Mutating a nanobody against YedF

The target is the bacterial putative sulfur carrier protein YedF: MSQNIVPDFRLDMVGEPCPYPAVATLEAMPQLKKGQILEVVSDCPQSINNIPLDAQNHGYTVLDIQQDGPTIRYLIQR

The starting nanobody, numbered sequentially along the chain: QVQLVESGGGLVQAGGSLRLSCAASGSISSSKAEGWYRQAPGKERELVAAIYEAKIKLYADSVKGRFTISRDNAKNTVYLQMNSLKPEDTAVYYCNFRDLWDEFSLGLEIDYWGKGTPVTVSS

A model of the two together, with the target as the first chain:
Amino acid sequence: MSQNIVPDFRLDMVGEPCPYPAVATLEAMPQLKKGQILEVVSDCPQSINNIPLDAQNHGYTVLDIQQDGPTIRYLIQR
Amino acid sequence: QVQLVESGGGLVQAGGSLRLSCAASGSISSSKAEGWYRQAPGKERELVAAIYEAKIKLYADSVKGRFTISRDNAKNTVYLQMNSLKPEDTAVYYCNFRDLWDEFSLGLEIDYWGKGTPVTVSS
Repeated sequence: MSQNIVPDFRLDMVGEPCPYPAVATLEAMPQLKKGQILEVVSDCPQSINNIPLDAQNHGYTVLDIQQDGPTIRYLIQR
Repeated sequence: QVQLVESGGGLVQAGGSLRLSCAASGSISSSKAEGWYRQAPGKERELVAAIYEAKIKLYADSVKGRFTISRDNAKNTVYLQMNSLKPEDTAVYYCNFRDLWDEFSLGLEIDYWGKGTPVTVSS
């Protein structure tokens, strides 16, 4: 359950097909300052695999993943 | 080769609106991401908004719902519509164009920055 974390940036990818939510996340994360948090919202089913893996491979921290039906919300810290 | 010219800044009362423009001149052939940053006196430059593939929009939480980024591909121009302005939005605003290389080719990026346009929001 999320800890009521307020992100610094929000990226709404609802309606975007895979793999665009993951691609957009990788484009956005370097633009954040160290320690800042990005919220990504996606309804692309494969994003549950792609986004956390991409974040880990780039040294980012996945703080939260919440699924509400087809919609998945990620909180990722730089 | 590429020159970015920002315009639309100035002095505005709190609650007011401004529209920033950033026109790219020269040979931009493959810009994939554009953005707006701001820097207030004594503070670090911070990302305000970005647009990817002329479609996907990223916003700082502090400006979400008030600012809108958009791009006119025919004019190679990116815009920042700023509504409901607050004194804390006071800063020099810089535009950025990124000309991305193929992700398989070492990830080299070429960044272009404007000189900045000052925005002052008075209470």

All structures and binding effects described here are computed, and none are measured.

The I28T mutant is predicted to gain affinity for the target. This CDR1 position makes no lasting contact with YedF as either isoleucine or threonine, so the contacts do not explain the gain. The mutation is carried forward.

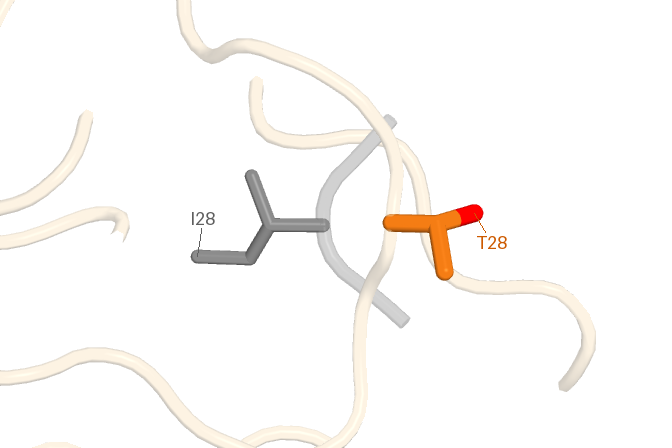
I28T, with the old binder overlaid on the new pose, the old side chain gray and the new one orange; target residues, blue in these close-ups, are too distant to appear. Each close-up shows one of several predicted models, with close polar atoms joined by dashes; only those that persist from model to model count as bonds in the text.

Y52L+L58F is expected to bind much less strongly than the best design so far. Before the change, these two CDR2 residues cover a broad patch: Y52 lies against the target's E27, A28 and Q31 and hydrogen-bonds to Q31, while L58 meets the target's F9, L11 and A28. The mutant cannot be placed reliably on YedF. Shrinking one side chain and enlarging the other may spoil the fit, though either could be responsible.

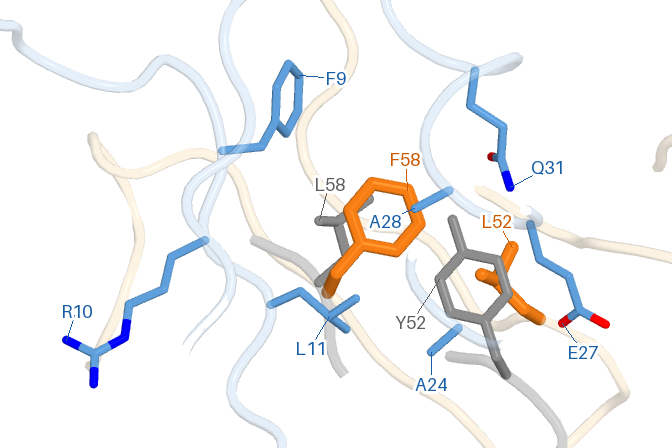
Y52L+L58F with target residues including F9, L11, E27, A28 and Q31.

For A54R, the computed result is tighter binding. Neither alanine nor arginine holds a steady contact here, but the neighbors shift. The binder's Y52 reaches the target's L11, L58 leaves the target's A28, and E53 comes near the target's E27. A positive charge might ease the meeting of those two glutamates, though no direct contact shows it. R54 stays.

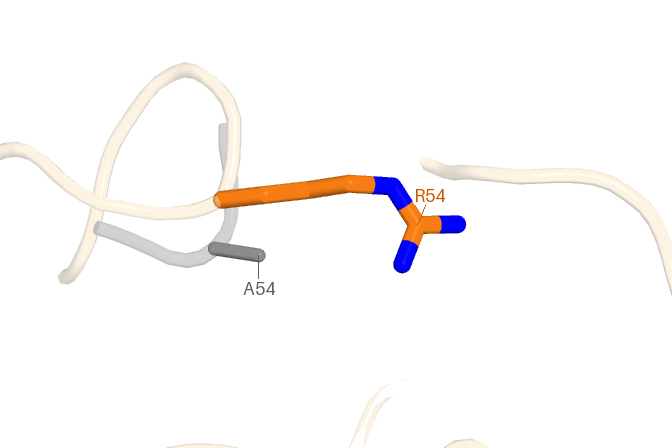
A54R, with no target residue near enough to draw.

E53S is expected to make the binder stick less tightly. Serine removes the negative charge beside the target's E27 but only grazes that residue, and the binder's D61 and K64 pick up contacts with the target's R10. Relieving a repulsion ought to help, so these contacts leave the loss unexplained. E53 is retained.

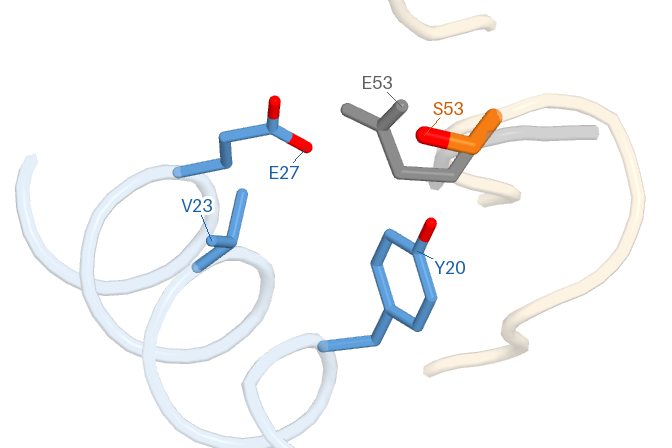
E53S beside the target's Y20, V23 and E27.

The A33V+Y52F+E53S mutant is predicted to lose affinity. The binder's new V33 only brushes the target's Q31, and S53 hardly reaches E27. F52 keeps the target's E27 and A28 but gives up L11 and Q31. Hydrogen bonds to Q31 disappear from both position 52 and the framework's Y37, a plausible cost that cannot be assigned to one mutation.

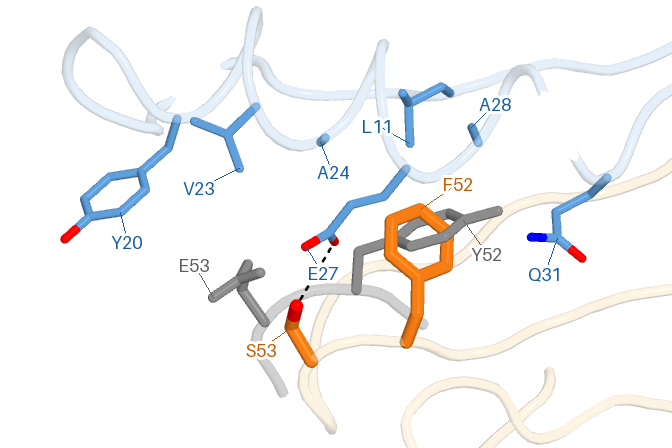
Y52F and E53S with target residues including L11, E27, A28 and Q31.

Y52F alone is modelled to bind far less strongly than the best design so far. Phenylalanine is tyrosine without the hydroxyl, so the hydrogen bond to the target's Q31 goes, as does the ring's contact with L11 and Q31. The binder's K55 and I56 also pull away from the target's E16, and I56 from L11. In this version of the loop, the hydroxyl seems to help seat the neighboring residues.

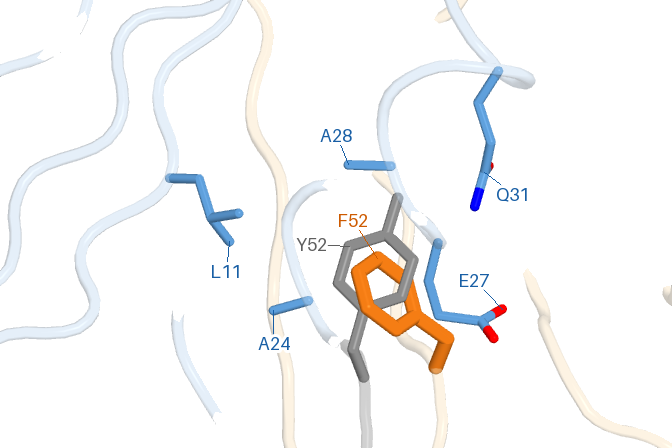
Y52F with the target's L11, A24, E27, A28 and Q31.

Y52P+L58Y gives much weaker computed binding. The binder's Y52 had spanned the target's L11, E27, A28 and Q31, and L58 had rested against F9, but now no dependable binding position emerges. Proline removes the aromatic ring and constrains the backbone, while tyrosine adds bulk near F9. Either could upset the fit.

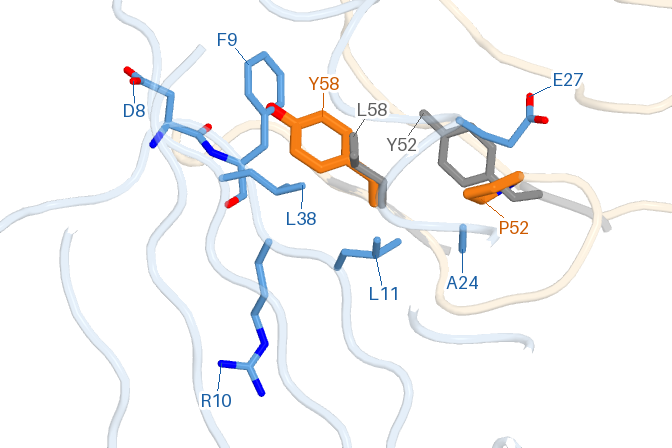
Y52P+L58Y laid onto the earlier design's pose, near target residues including F9, L11 and E27.

In the model, Y52F+L100R makes the binder stick far less tightly. F52 still touches the target's E27, A28 and Q31, but lacks the hydrogen bond and the L11 contact, and the binder's R98 loses Q31. Position 100 in CDR3 has no steady partner before or after. The result resembles Y52F alone, with no evident rescue by arginine.

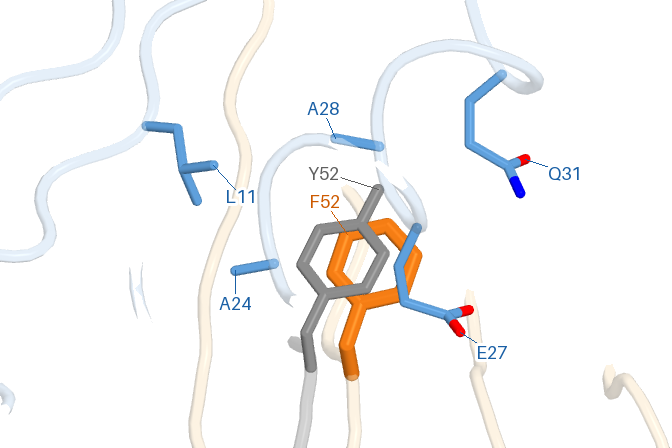
Y52F with the target's L11, A24, E27, A28 and Q31.

The Y52F+E53S+I56A mutant is predicted to gain affinity. The binder's I56 had spread across the target's L11, M13, E16, Y20 and A24, whereas alanine only skims L11, M13 and A24. F52 now lies along the target's helix at A24, E27 and A28, and S53 forms a hydrogen bond to E27. D61 gains a salt bridge with the target's R10, although Y37 and position 52 lose their hydrogen bonds to Q31.

Y52F and E53S each hurt the prediction alone, so context matters. Perhaps the smaller residue at 56 lets the loop settle where serine can reach E27, but I56A is not tested by itself. All three mutations enter the best design so far.

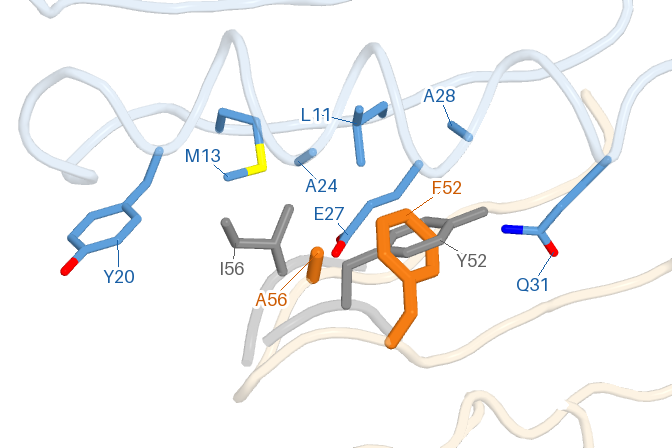
Y52F and I56A with target residues including L11, M13, A24, E27 and A28.

Y59K+R98I is expected to bind much less strongly. The binder's position 59 keeps its hydrogen bond to the target's R10, which runs between backbones and needs no particular side chain. At 98, arginine's contact with the target's Q31 dwindles to a graze by the shorter isoleucine. Lost reach may matter, as may a new positive charge near R10, and this pair cannot separate them.

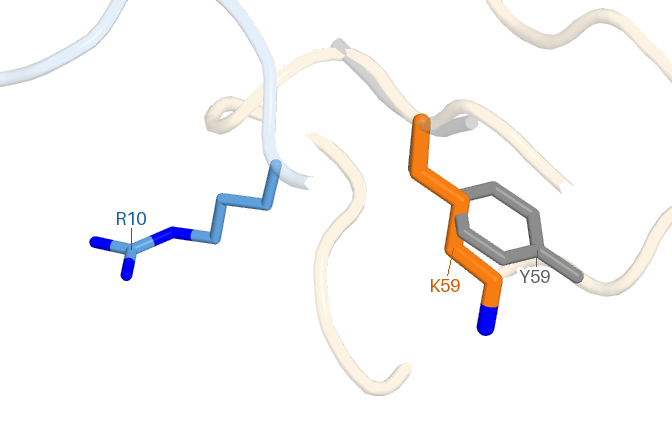
Y59K beside the target's R10.

For R98K+L106E, the computed binding is tighter. Lysine, long and positive like arginine, preserves the contact with the target's Q31, and the binder's F52 shifts from A24 to Q31. Position 106 in CDR3 makes no stable contact as leucine or glutamate. It is unclear which mutation supplies the gain, and both are kept.

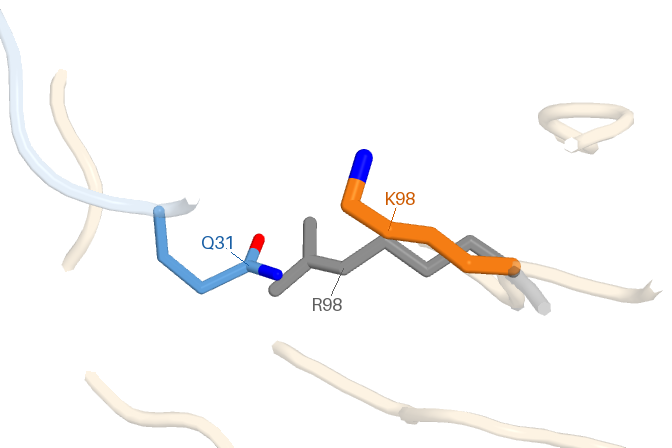
R98K beside the target's Q31.

L58I is expected to make the binder stick less tightly. Leucine bridges the target's strand and helix by touching F9, A28 and Q31. Isoleucine keeps A28 but trades F9 and Q31 for R10 and L11. The two side chains are equal in size, so branching next to the backbone appears to be the poorer shape here. Leucine remains.

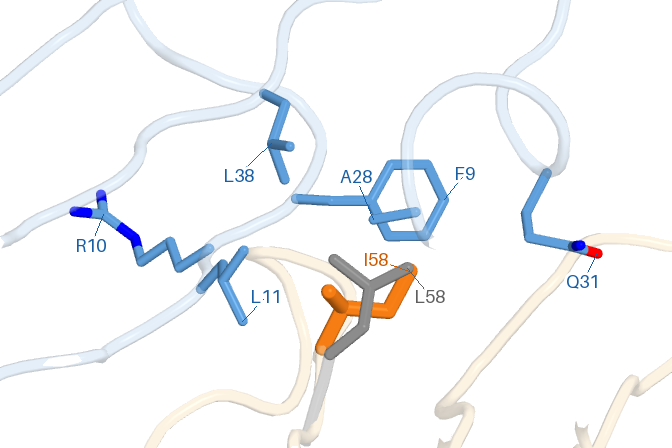
L58I among the target's F9, R10, L11, A28, Q31 and L38.

The D102Y+F104D+I110Y mutant is predicted to keep about the affinity of the best design so far. None of these CDR3 positions engages YedF steadily before or after, which may be why such large changes in chemistry matter so little. They are not adopted.

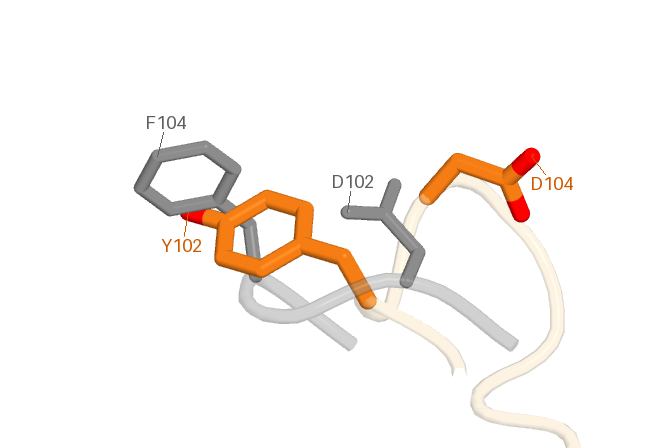
D102Y and F104D, with the old binder overlaid on the new pose and no target residue close enough to show.

R54H+A56Y+Y59Q is predicted to bind less strongly. In the best design so far, R54 has come to rest against the target's Y20, and histidine loses that contact. Y56 extends beyond the target's M13 to E16 and A24, while Q59 keeps the backbone bond to R10. The binder's K55 gains a salt bridge to E16, but F52 moves off Q31 toward L11 and A24. Bulk at 56 may displace the loop despite the added contacts, though the other mutations could contribute.

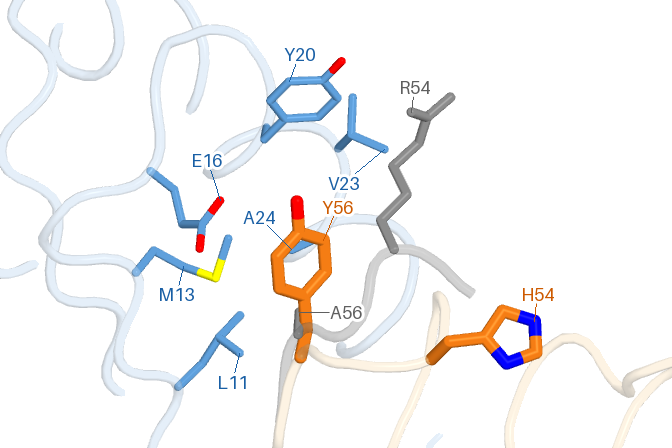
R54H and A56Y with target residues including M13, E16, Y20 and A24.

A33V+R54L leaves computed binding roughly unaltered. Leucine at 54 exchanges the target's Y20 for a faint touch on V23. The binder's V33, where alanine had no contact, just reaches the target's Q31, and K98 loses it. The contacts made by R54 and K98 therefore look dispensable, unless the changes offset each other. The best design so far stands.

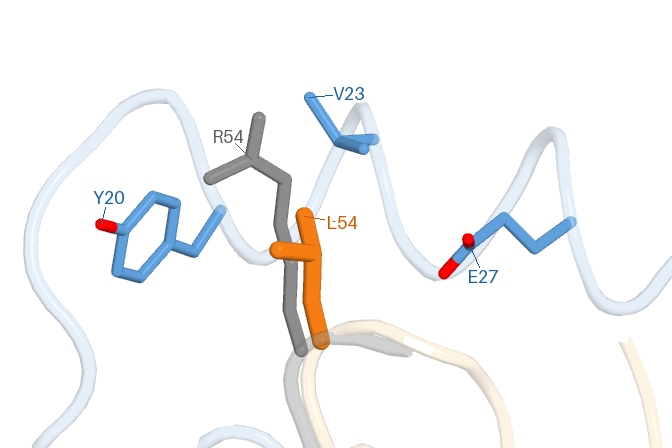
R54L near the target's Y20, V23 and E27.

F52L+L58Y is modelled to make the binder stick far less tightly. F52 had covered the target's E27, A28 and Q31, with L58 adjoining it at F9, A28 and Q31, and the mutant finds no convincing placement. As in the earlier pairs, removing the aromatic ring at 52 while adding one at 58 seems not to suit this surface.

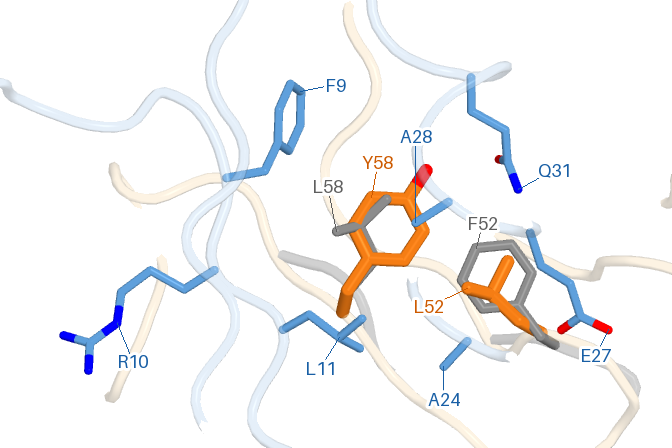
F52L+L58Y with target residues including F9, E27, A28 and Q31.

The L58S mutant is predicted to lose a great deal of affinity. With small, polar serine replacing the leucine that touches the target's F9, A28 and Q31, the model cannot settle on a complex. This single change suggests that hydrophobic filling between the target's strand and helix is central to the interface.

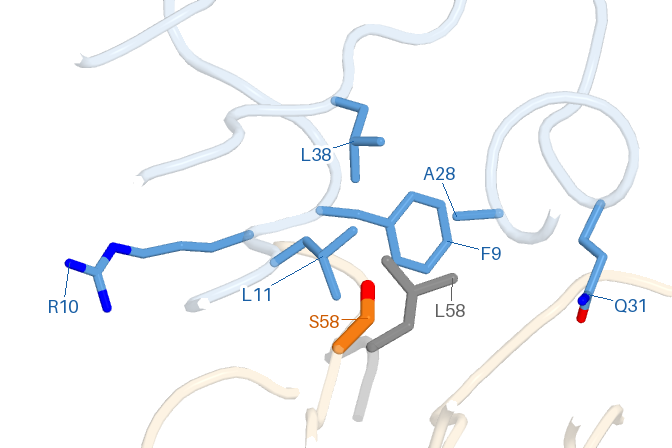
L58S among the target's F9, R10, L11, A28, Q31 and L38.

The best design overall carries I28T+Y52F+E53S+A54R+I56A+R98K+L106E. It has a confidently modelled interface and is predicted to bind far better than the start: QVQLVESGGGLVQAGGSLRLSCAASGSTSSSKAEGWYRQAPGKERELVAAIFSRKAKLYADSVKGRFTISRDNAKNTVYLQMNSLKPEDTAVYYCNFKDLWDEFSEGLEIDYWGKGTPVTVSS

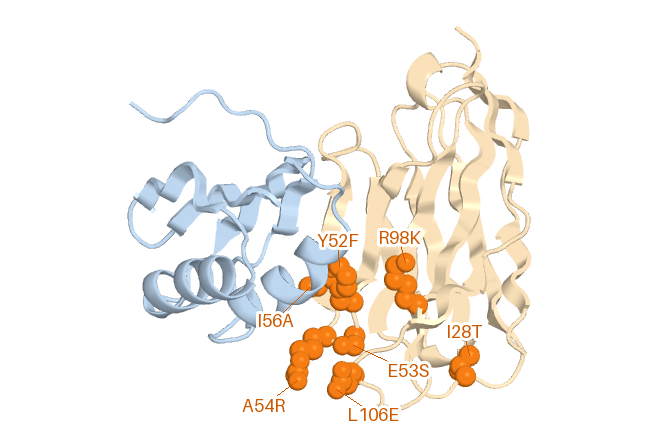
The final complex, with the target pale blue, the binder pale orange and the side chains that differ from the start as orange spheres.

The predictions favor a binder that meets YedF mainly through CDR2 and the nearby framework. They favor leucine at 58, against the target's F9, A28 and Q31, and an aromatic ring at 52, along E27, A28 and Q31. Phenylalanine is favored there together with serine at 53, which hydrogen-bonds to E27, and alanine at 56, beside M13. With E53 and I56 in place, tyrosine is predicted to do better.

Around this core, the favored design pairs the backbones of its Y59 and D61 with the target's R10 and D8, and sets L47 and A60 against F9. Its D61 and E44 form salt bridges with the target's R10 and K33. Long, positive side chains fit at 54 and 98, near the target's Y20 and Q31, but seem less essential.

The predictions argue against serine or isoleucine at 58, against moving the aromatic ring from 52 to 58, and against making Y52F or E53S alone. More tentatively, they disfavor tyrosine at 56, replacing Y59 and isoleucine at 98, each seen only alongside other mutations.